# A nanobody at the end of a ComEA helix

The starting design is a nanobody that sits with all three of its CDR loops around the end of one helix, and the loop that follows it, in a ComEA family DNA-binding protein from Gammaproteobacteria.

Target sequence: MALSLLSGVMPGSASRVHAQDKTPPPAVAAVNINKADAATLASNLKGVGEARAQDIVRYREAYGPFKSVDEITEVKGIGMATLDENRARITLE

Starting nanobody: QVQLVESGGGLVQPGGSLRLSCAASGITFRIPSMGWYRQAPGKQRELVARSFVERPPTYADSVKGRFTISRDNDKSTVYLQMNSLKPEDTAVYYCNIIFRPSGDRHLYDSWGQGTQVTVSS

Co-folded model of the target and the binder:
Amino acid sequence: MALSLLSGVMPGSASRVHAQDKTPPPAVAAVNINKADAATLASNLKGVGEARAQDIVRYREAYGPFKSVDEITEVKGIGMATLDENRARITLE
Amino acid sequence: QVQLVESGGGLVQPGGSLRLSCAASGITFRIPSMGWYRQAPGKQRELVARSFVERPPTYADSVKGRFTISRDNDKSTVYLQMNSLKPEDTAVYYCNIIFRPSGDRHLYDSWGQGTQVTVSS
């Protein structure tokens, strides 16, 4: 009697299906243009090579952290087309 | 050429204060950015604080609330007021400027020789 009792309740199977984590991943990985180093910027931004990424870093060191995503076009060689292609990849925080 | 003259380092007890200054000479144009870095023995050089012409200064997290950077643009001089000093602030402190020579599109930097700050009882 006692435990065959160990077989008393098995609600777990049903409950566990409920706990299945299907949270979708973020659609696009973002890079922080105020903190990332040049290598990370070059790896994460389409159309931005190592030289251009170094220019991004040097710009923020000269003038301070970017105040908007649009400001990245002040960096020589980064135009609106490059910005538009990368908007979802850029964060300031 | 560009010369940076640092002063104000020294030995101080924990909880004490020091003021560093760095004067840039040999420059006939504006300096967009002036700042302080430090290097402790066995560690990489790290940013402490950086002052800009038109934007608020930036600070390393480890010094926020204790250190204050300021600049006198007329004298091309940057200051670092260091309060509530801790033993982990012990390092050589380097002045750095970023500048653009006239007619050049590149940004360059220059470094001071460094000044020792030692926080010890």

Numbering runs sequentially along each chain, with no antibody scheme. Every structure and every effect on binding described here is computed, not measured.

On the target, R58, E61, A62 and Y63 are helical, while G64 through K67 form the loop. The nanobody's P32 and S33 (CDR1) and I98, R100 and L107 (CDR3) gather around the helix end. From CDR2, R50 reaches the helix, F52 spans the turn, and R55 and T58 meet the loop.

Each step is compared with the reference, the best design up to that point.

## The helix end

Step 1 makes the replacement P32Y, and it comes out behind in the prediction. The nanobody's P32 rests against target A62 and Y63, whereas the tyrosine variant has no reliable placement. A compact, rigid proline may suit this close approach better than a large aromatic ring.

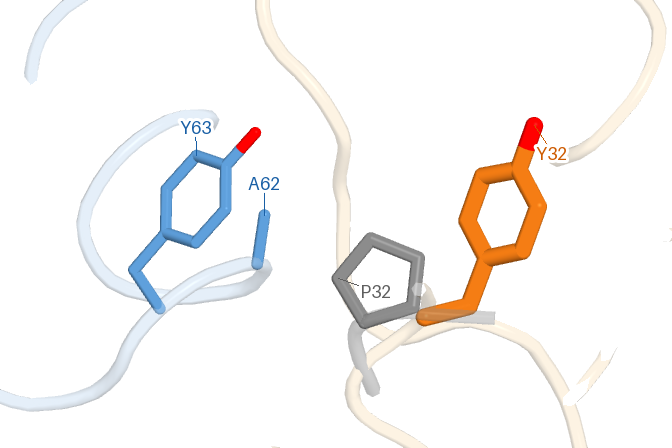
P32Y laid onto the reference pose near A62 and Y63, with the old side chain gray, the new one orange and target residues blue. Here and below, any dashes link polar atoms that lie close in one sampled model; the text follows the consensus of the predictions, so the two can differ.

Step 2 combines F52P, I98L and R105F, giving what is expected to be a weaker binder. In the reference, F52 covers target E61 through P65, I98 touches E61 and A62, and R105 lies against the similarly charged K76. The variant cannot be docked with confidence. Losing the broad phenyl ring is a plausible cause, though any of the three replacements could contribute.

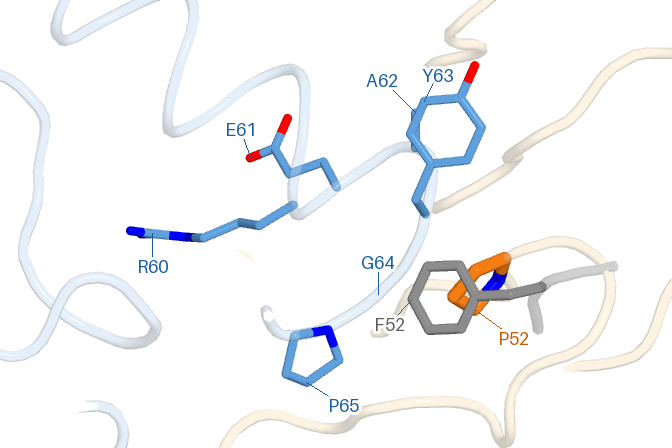
F52P beside target residues R60 through P65.

With P32W, R50H and I98F, step 3 also falls behind in the prediction. The original residues meet target E61, A62 and Y63, with R50 hydrogen bonding to the E61 backbone. No dependable pose emerges, and three aromatic rings may be too much bulk around one helix end.

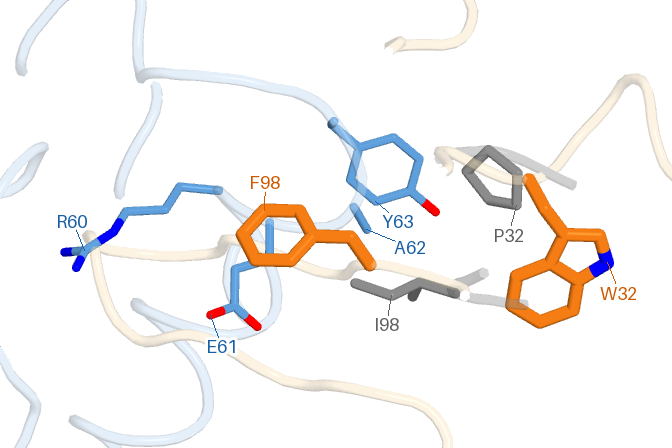
P32W and I98F laid onto the reference pose near target R60 through Y63.

## The loop after the helix

Step 4 pairs R30D with R55K and comes out ahead in the prediction, so both are carried into the new reference. Nanobody position 30 makes no lasting contact in either form. R55 hydrogen bonds to the backbone of target Y63, G64 and P65, lies against G64 and K67, and forms a salt bridge with E71. K55 keeps all of this and also leans on Y63.

Lysine's compact charged tip may fit well among these backbone carbonyls, but an indirect contribution from D30 cannot be excluded.

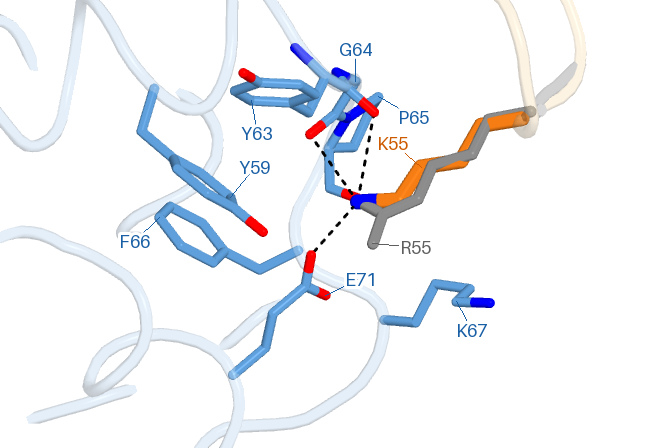
R55K with target Y59, Y63 through K67, and E71.

In step 5, F52R and L107I together are expected to make a much weaker binder. F52 lies across target A62 through P65, and L107 against R58 and A62. The variant's position is uncertain. Arginine brings a charge to a largely nonpolar patch, and isoleucine branches closer to the backbone than leucine, so either could spoil the fit.

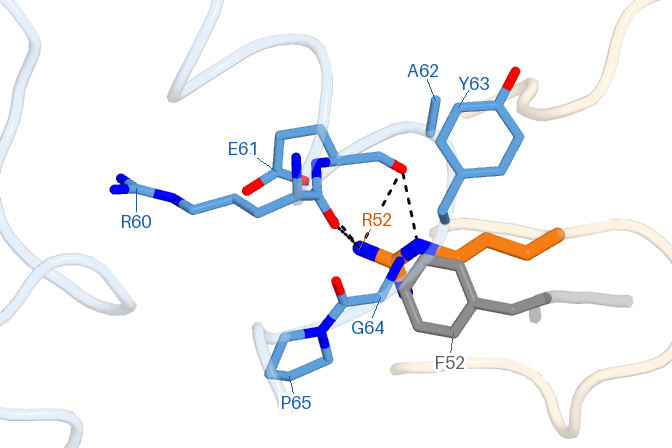
F52R next to target R60 through P65.

## Around E61, A62 and Y63

Step 6 introduces P32L, R50Y and F52Y, and the prediction puts it far behind. The reference residues line the target from E61 to P65, and no trustworthy pose shows what their successors do. Even the modest change from phenylalanine to tyrosine cannot be judged separately here.

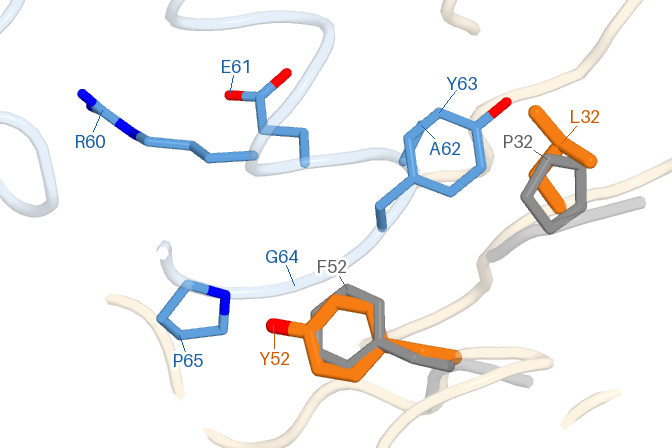
F52Y and P32L alongside target R60 through P65.

R50V alone, in step 7, is expected to be a much weaker binder. The nanobody's R50 hydrogen bonds to the backbone of target E61, and with valine the complex has no convincing arrangement. Valine is short and uncharged, so the loss could reflect reach, charge or the shape of CDR2 as much as that one bond.

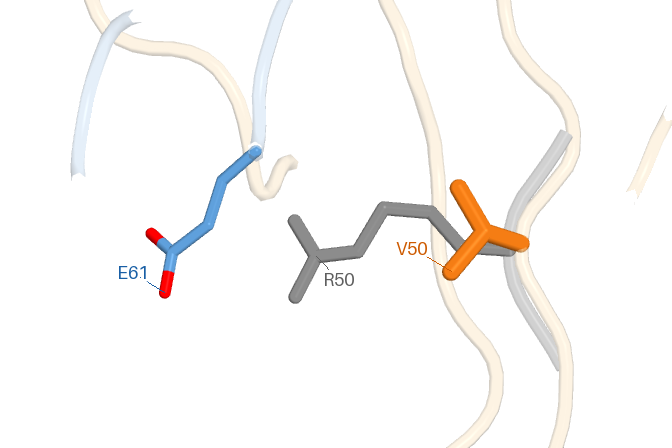
R50V laid onto the reference pose near target E61.

Step 8 tries P32E with S33T and lands far behind in the prediction. S33 hydrogen bonds to the backbone of target E61 and, like P32, touches A62. The new pair yields no reliable pose. Threonine keeps the hydroxyl but adds a methyl in close quarters, while glutamate brings a negative charge near the target's acidic E61.

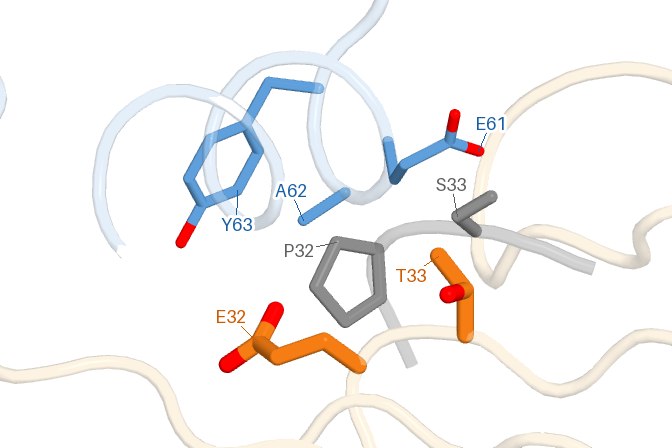
S33T and P32E near target E61, A62 and Y63.

For step 9, P32D and R100P, the expectation is again a much weaker binder. Both original residues meet target Y63, P32 by packing and R100 through a hydrogen bond, and the variant's placement is unresolved. Proline cannot donate that bond, and aspartate is a poor chemical stand-in for a nonpolar ring.

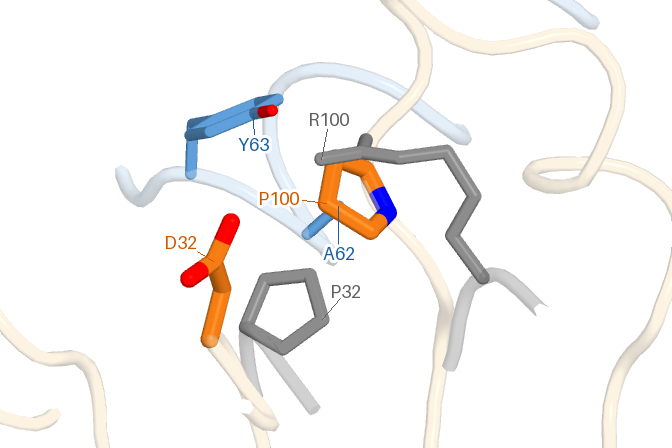
P32D and R100P near target A62 and Y63.

## Beside K67 and K76

Step 10 makes D30R, K55R and R105F, and comes out behind in the prediction. Position 30 stays clear of the target, and F105 only grazes K76, where the reference's R105 has no steady contact. R55 retains the backbone bonds and the E71 salt bridge, but no longer leans on Y63 and sits near the positive K67. Meanwhile, F52 trades contact with P65 for E61.

This agrees with step 4, though positions 30 and 55 again change together.

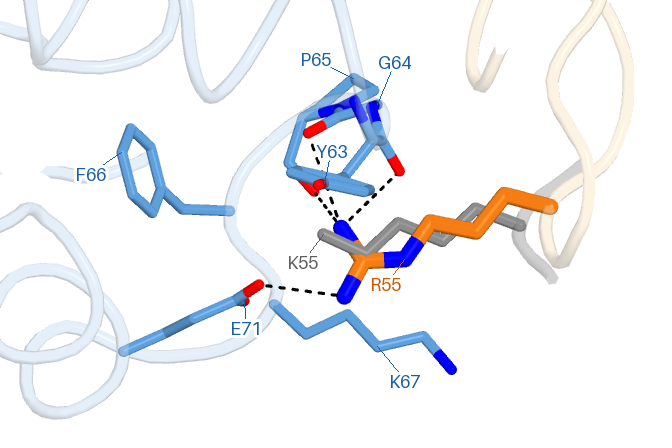
K55R with target Y63 through K67, and E71.

## CDR3 along the helix

Step 11 is the single replacement D109P, which is expected to be a stronger binder and becomes the reference. D109 has no steady contact, but P109 settles against target R58, and the backbone of nearby L107 gains a hydrogen bond to the same arginine. Proline may hold CDR3 in a shape that suits R58, while offering it a nonpolar surface.

The nanobody's R50 loses its hydrogen bond to E61 but still touches that residue, so the bond itself appears dispensable.

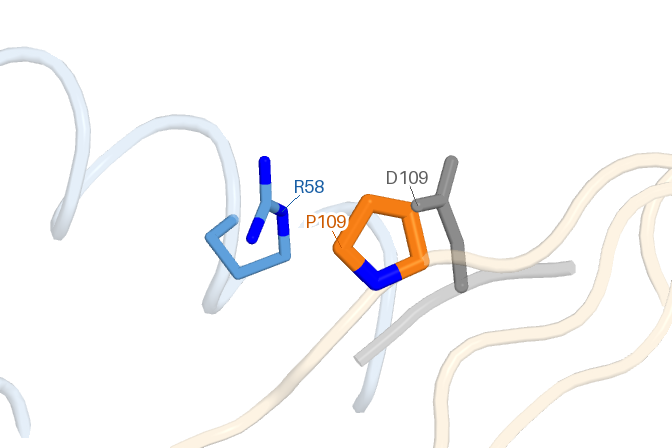
D109P beside target R58.

Step 12 brings S33Q, I98T and L107F, and trails far behind in the prediction. All three original residues touch target A62, and I98 and L107 also meet R58. With no credible pose for the variant, one can only suggest that two larger side chains and a more polar one disrupt this snug cluster.

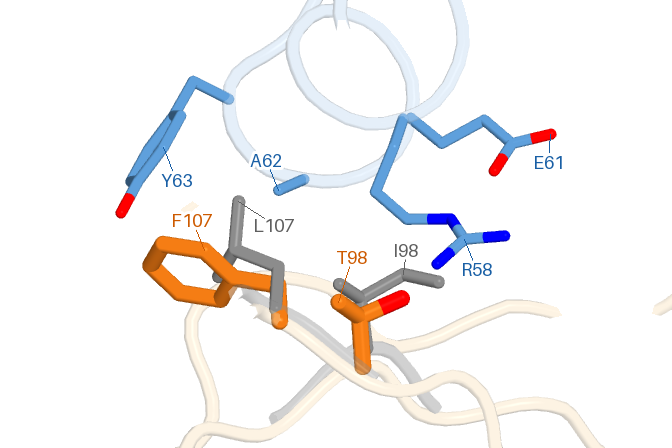
L107F and I98T laid onto the reference pose near target R58, E61, A62 and Y63.

R100Y and L107Y, in step 13, give an expected much weaker binder. Y100 touches target R58 instead of hydrogen bonding to Y63. Y107 still meets R58 and gains a hydrogen bond to E61, but loses the backbone bond to R58 and the packing on A62 and Y63. The contacts of R50 with E61 and I98 with R58 also disappear. The new interactions apparently do not make up for the old ones.

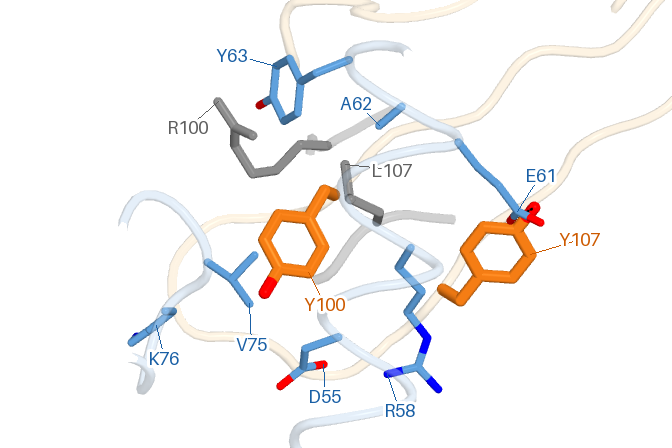
L107Y and R100Y, with the old binder laid onto the new pose, near target residues including R58, E61, A62 and Y63.

## The margins of the interface

Step 14 makes T28I, V53R and F99Y, and comes out ahead in the prediction. All three join the reference. None of these positions holds a steady target contact before or after. Elsewhere, nanobody T58 leaves target P65, and R105, which lies near K76 in the step 11 design, moves away from that like charge.

The contacts do not clearly explain the gain. Each replacement neighbors or lies near an interface position, so an effect on loop shape is possible.

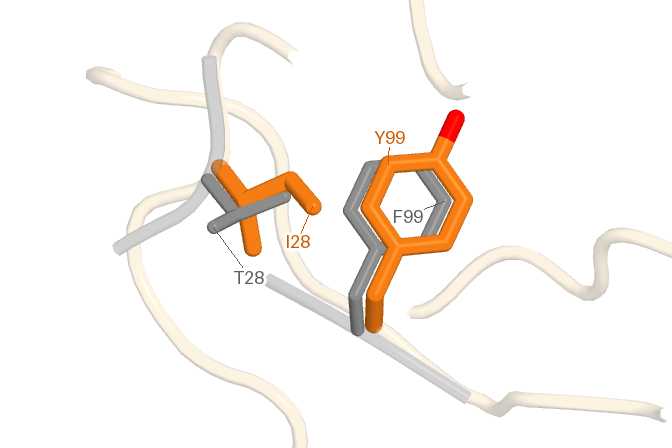
T28I and F99Y, with no target residue close enough to be drawn.

## Between R58 and A62

In step 15, L107D by itself falls far behind in the prediction. L107 packs against target R58 and A62 and bonds to R58 through its backbone, while D107 has only a hydrogen bond to Y63. I98 and P109 lose R58 too, although R50 swaps its packing on E61 for the earlier backbone bond.

An acid near an arginine might look attractive, but leucine's nonpolar shape seems to be what keeps this part of CDR3 seated.

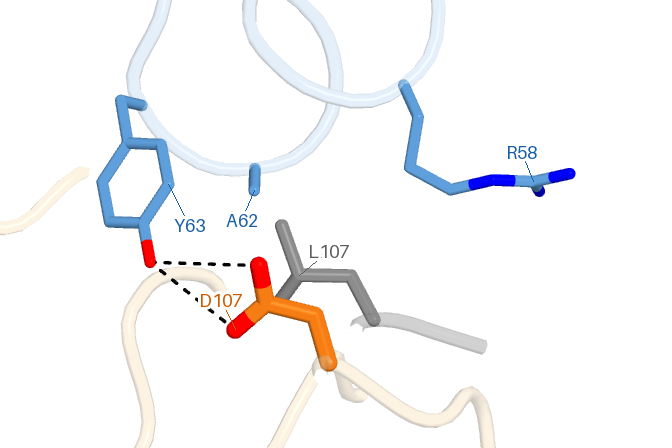
L107D with target R58, A62 and Y63.

Step 16 couples F52L with L107K and is expected to be a much weaker binder. The original residues meet target A62, with F52 extending to P65 and L107 to R58. The variant finds no firm pose. Leucine offers less flat surface than phenylalanine, and lysine would put a positive charge near R58.

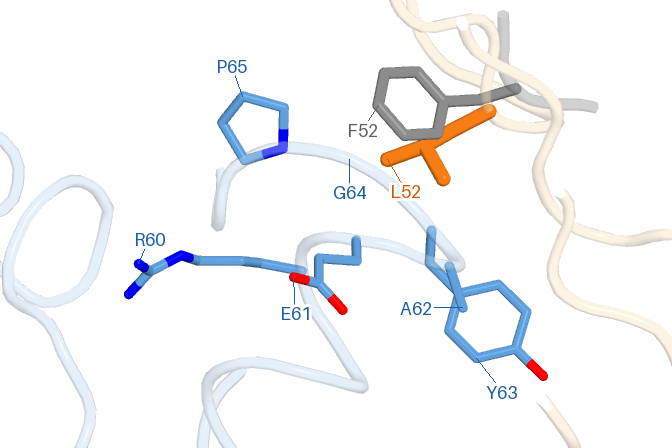
F52L laid onto the reference pose near target R60 through P65.

The prediction places step 17, with S33Y, L107Y and P109Q, far behind. It removes the serine that bonds to target E61, along with two of the residues resting on R58, and no reliable arrangement takes their place. Crowding around A62 and a looser CDR3 are both possible reasons.

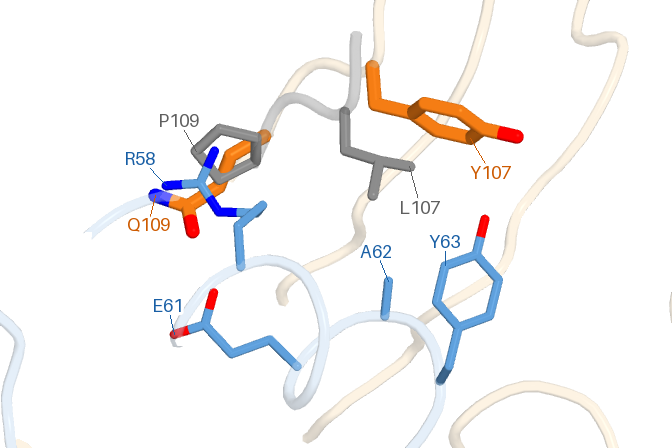
L107Y and P109Q laid onto the reference pose near target R58, E61, A62 and Y63.

Step 18, R100F with L107E, is likewise expected to be a much weaker binder. R100's bond to target Y63 and L107's hold on R58 and A62 vanish, and neither new residue makes a steady contact. I98 and P109 also let go of R58, echoing the effect of aspartate at 107.

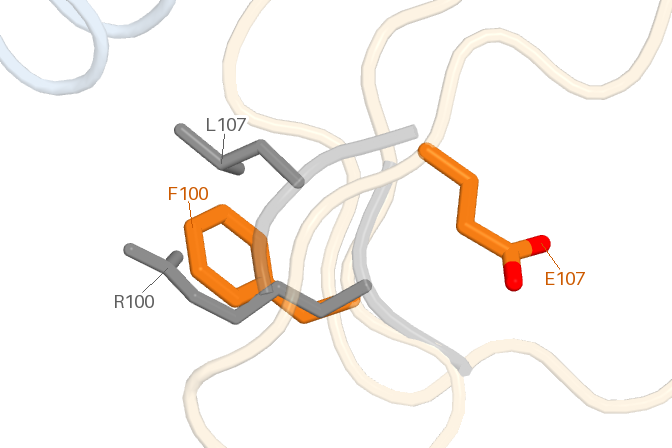
L107E and R100F, with the old binder laid onto the new pose and no target residue close enough to be drawn.

## The loop backbone and E71

Step 19 makes K55Q, which comes out behind in the prediction. K55 bonds to the backbone of target Y63, G64 and P65 and pairs with E71, but Q55 keeps no steady contact. The pose shifts, F52 loses P65, and L107 loses its bond to R58. Glutamine can donate hydrogen bonds, so the missing positive charge and shorter reach are the likely problems.

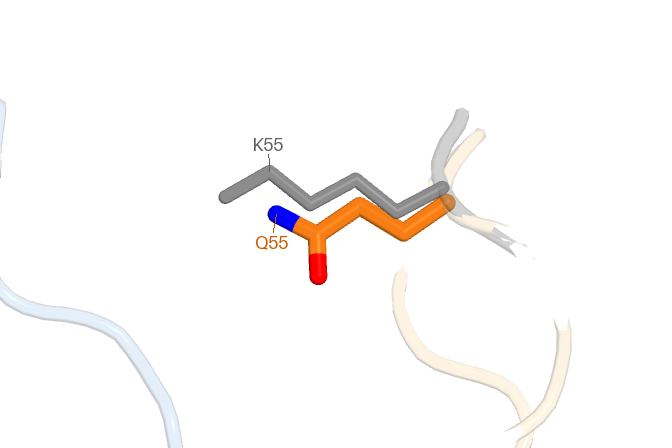
K55Q, with the old binder laid onto the new pose and no target residue close enough to be drawn.

## What this target asks of a binder

The best design is the one from step 14, carrying T28I, R30D, V53R, R55K, F99Y and D109P. It comes out far ahead of the start in the prediction, and its interface is modelled with moderate confidence.

Final nanobody: QVQLVESGGGLVQPGGSLRLSCAASGIIFDIPSMGWYRQAPGKQRELVARSFREKPPTYADSVKGRFTISRDNDKSTVYLQMNSLKPEDTAVYYCNIIYRPSGDRHLYPSWGQGTQVTVSS

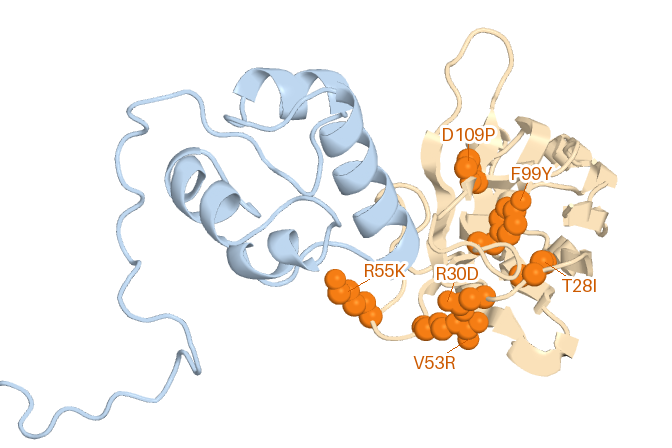
The final complex, with the target pale blue, the nanobody pale orange and side chains that differ from the start as orange spheres.

The predictions favor a long, positive side chain at nanobody position 55, bonding to the target's Y63 to P65 backbone and pairing with E71. Lysine is in the better-ranked designs, although it is never compared with arginine in isolation. Along the helix, they favor nonpolar L107 and P109 against target R58, and compact P32 and long R50 at the helix end. Single replacements support each of these positions.

They also favor keeping small, polar S33 at the target's E61 backbone, I98 against the helix, aromatic F52 across the turn and R100 as a hydrogen bond partner for Y63. That evidence is less direct, because these residues only change alongside others.

The changes to avoid, by these predictions, are extra bulk around target A62, an acid at nanobody position 107, a short nonpolar residue at 50 and the loss of positive charge at 55.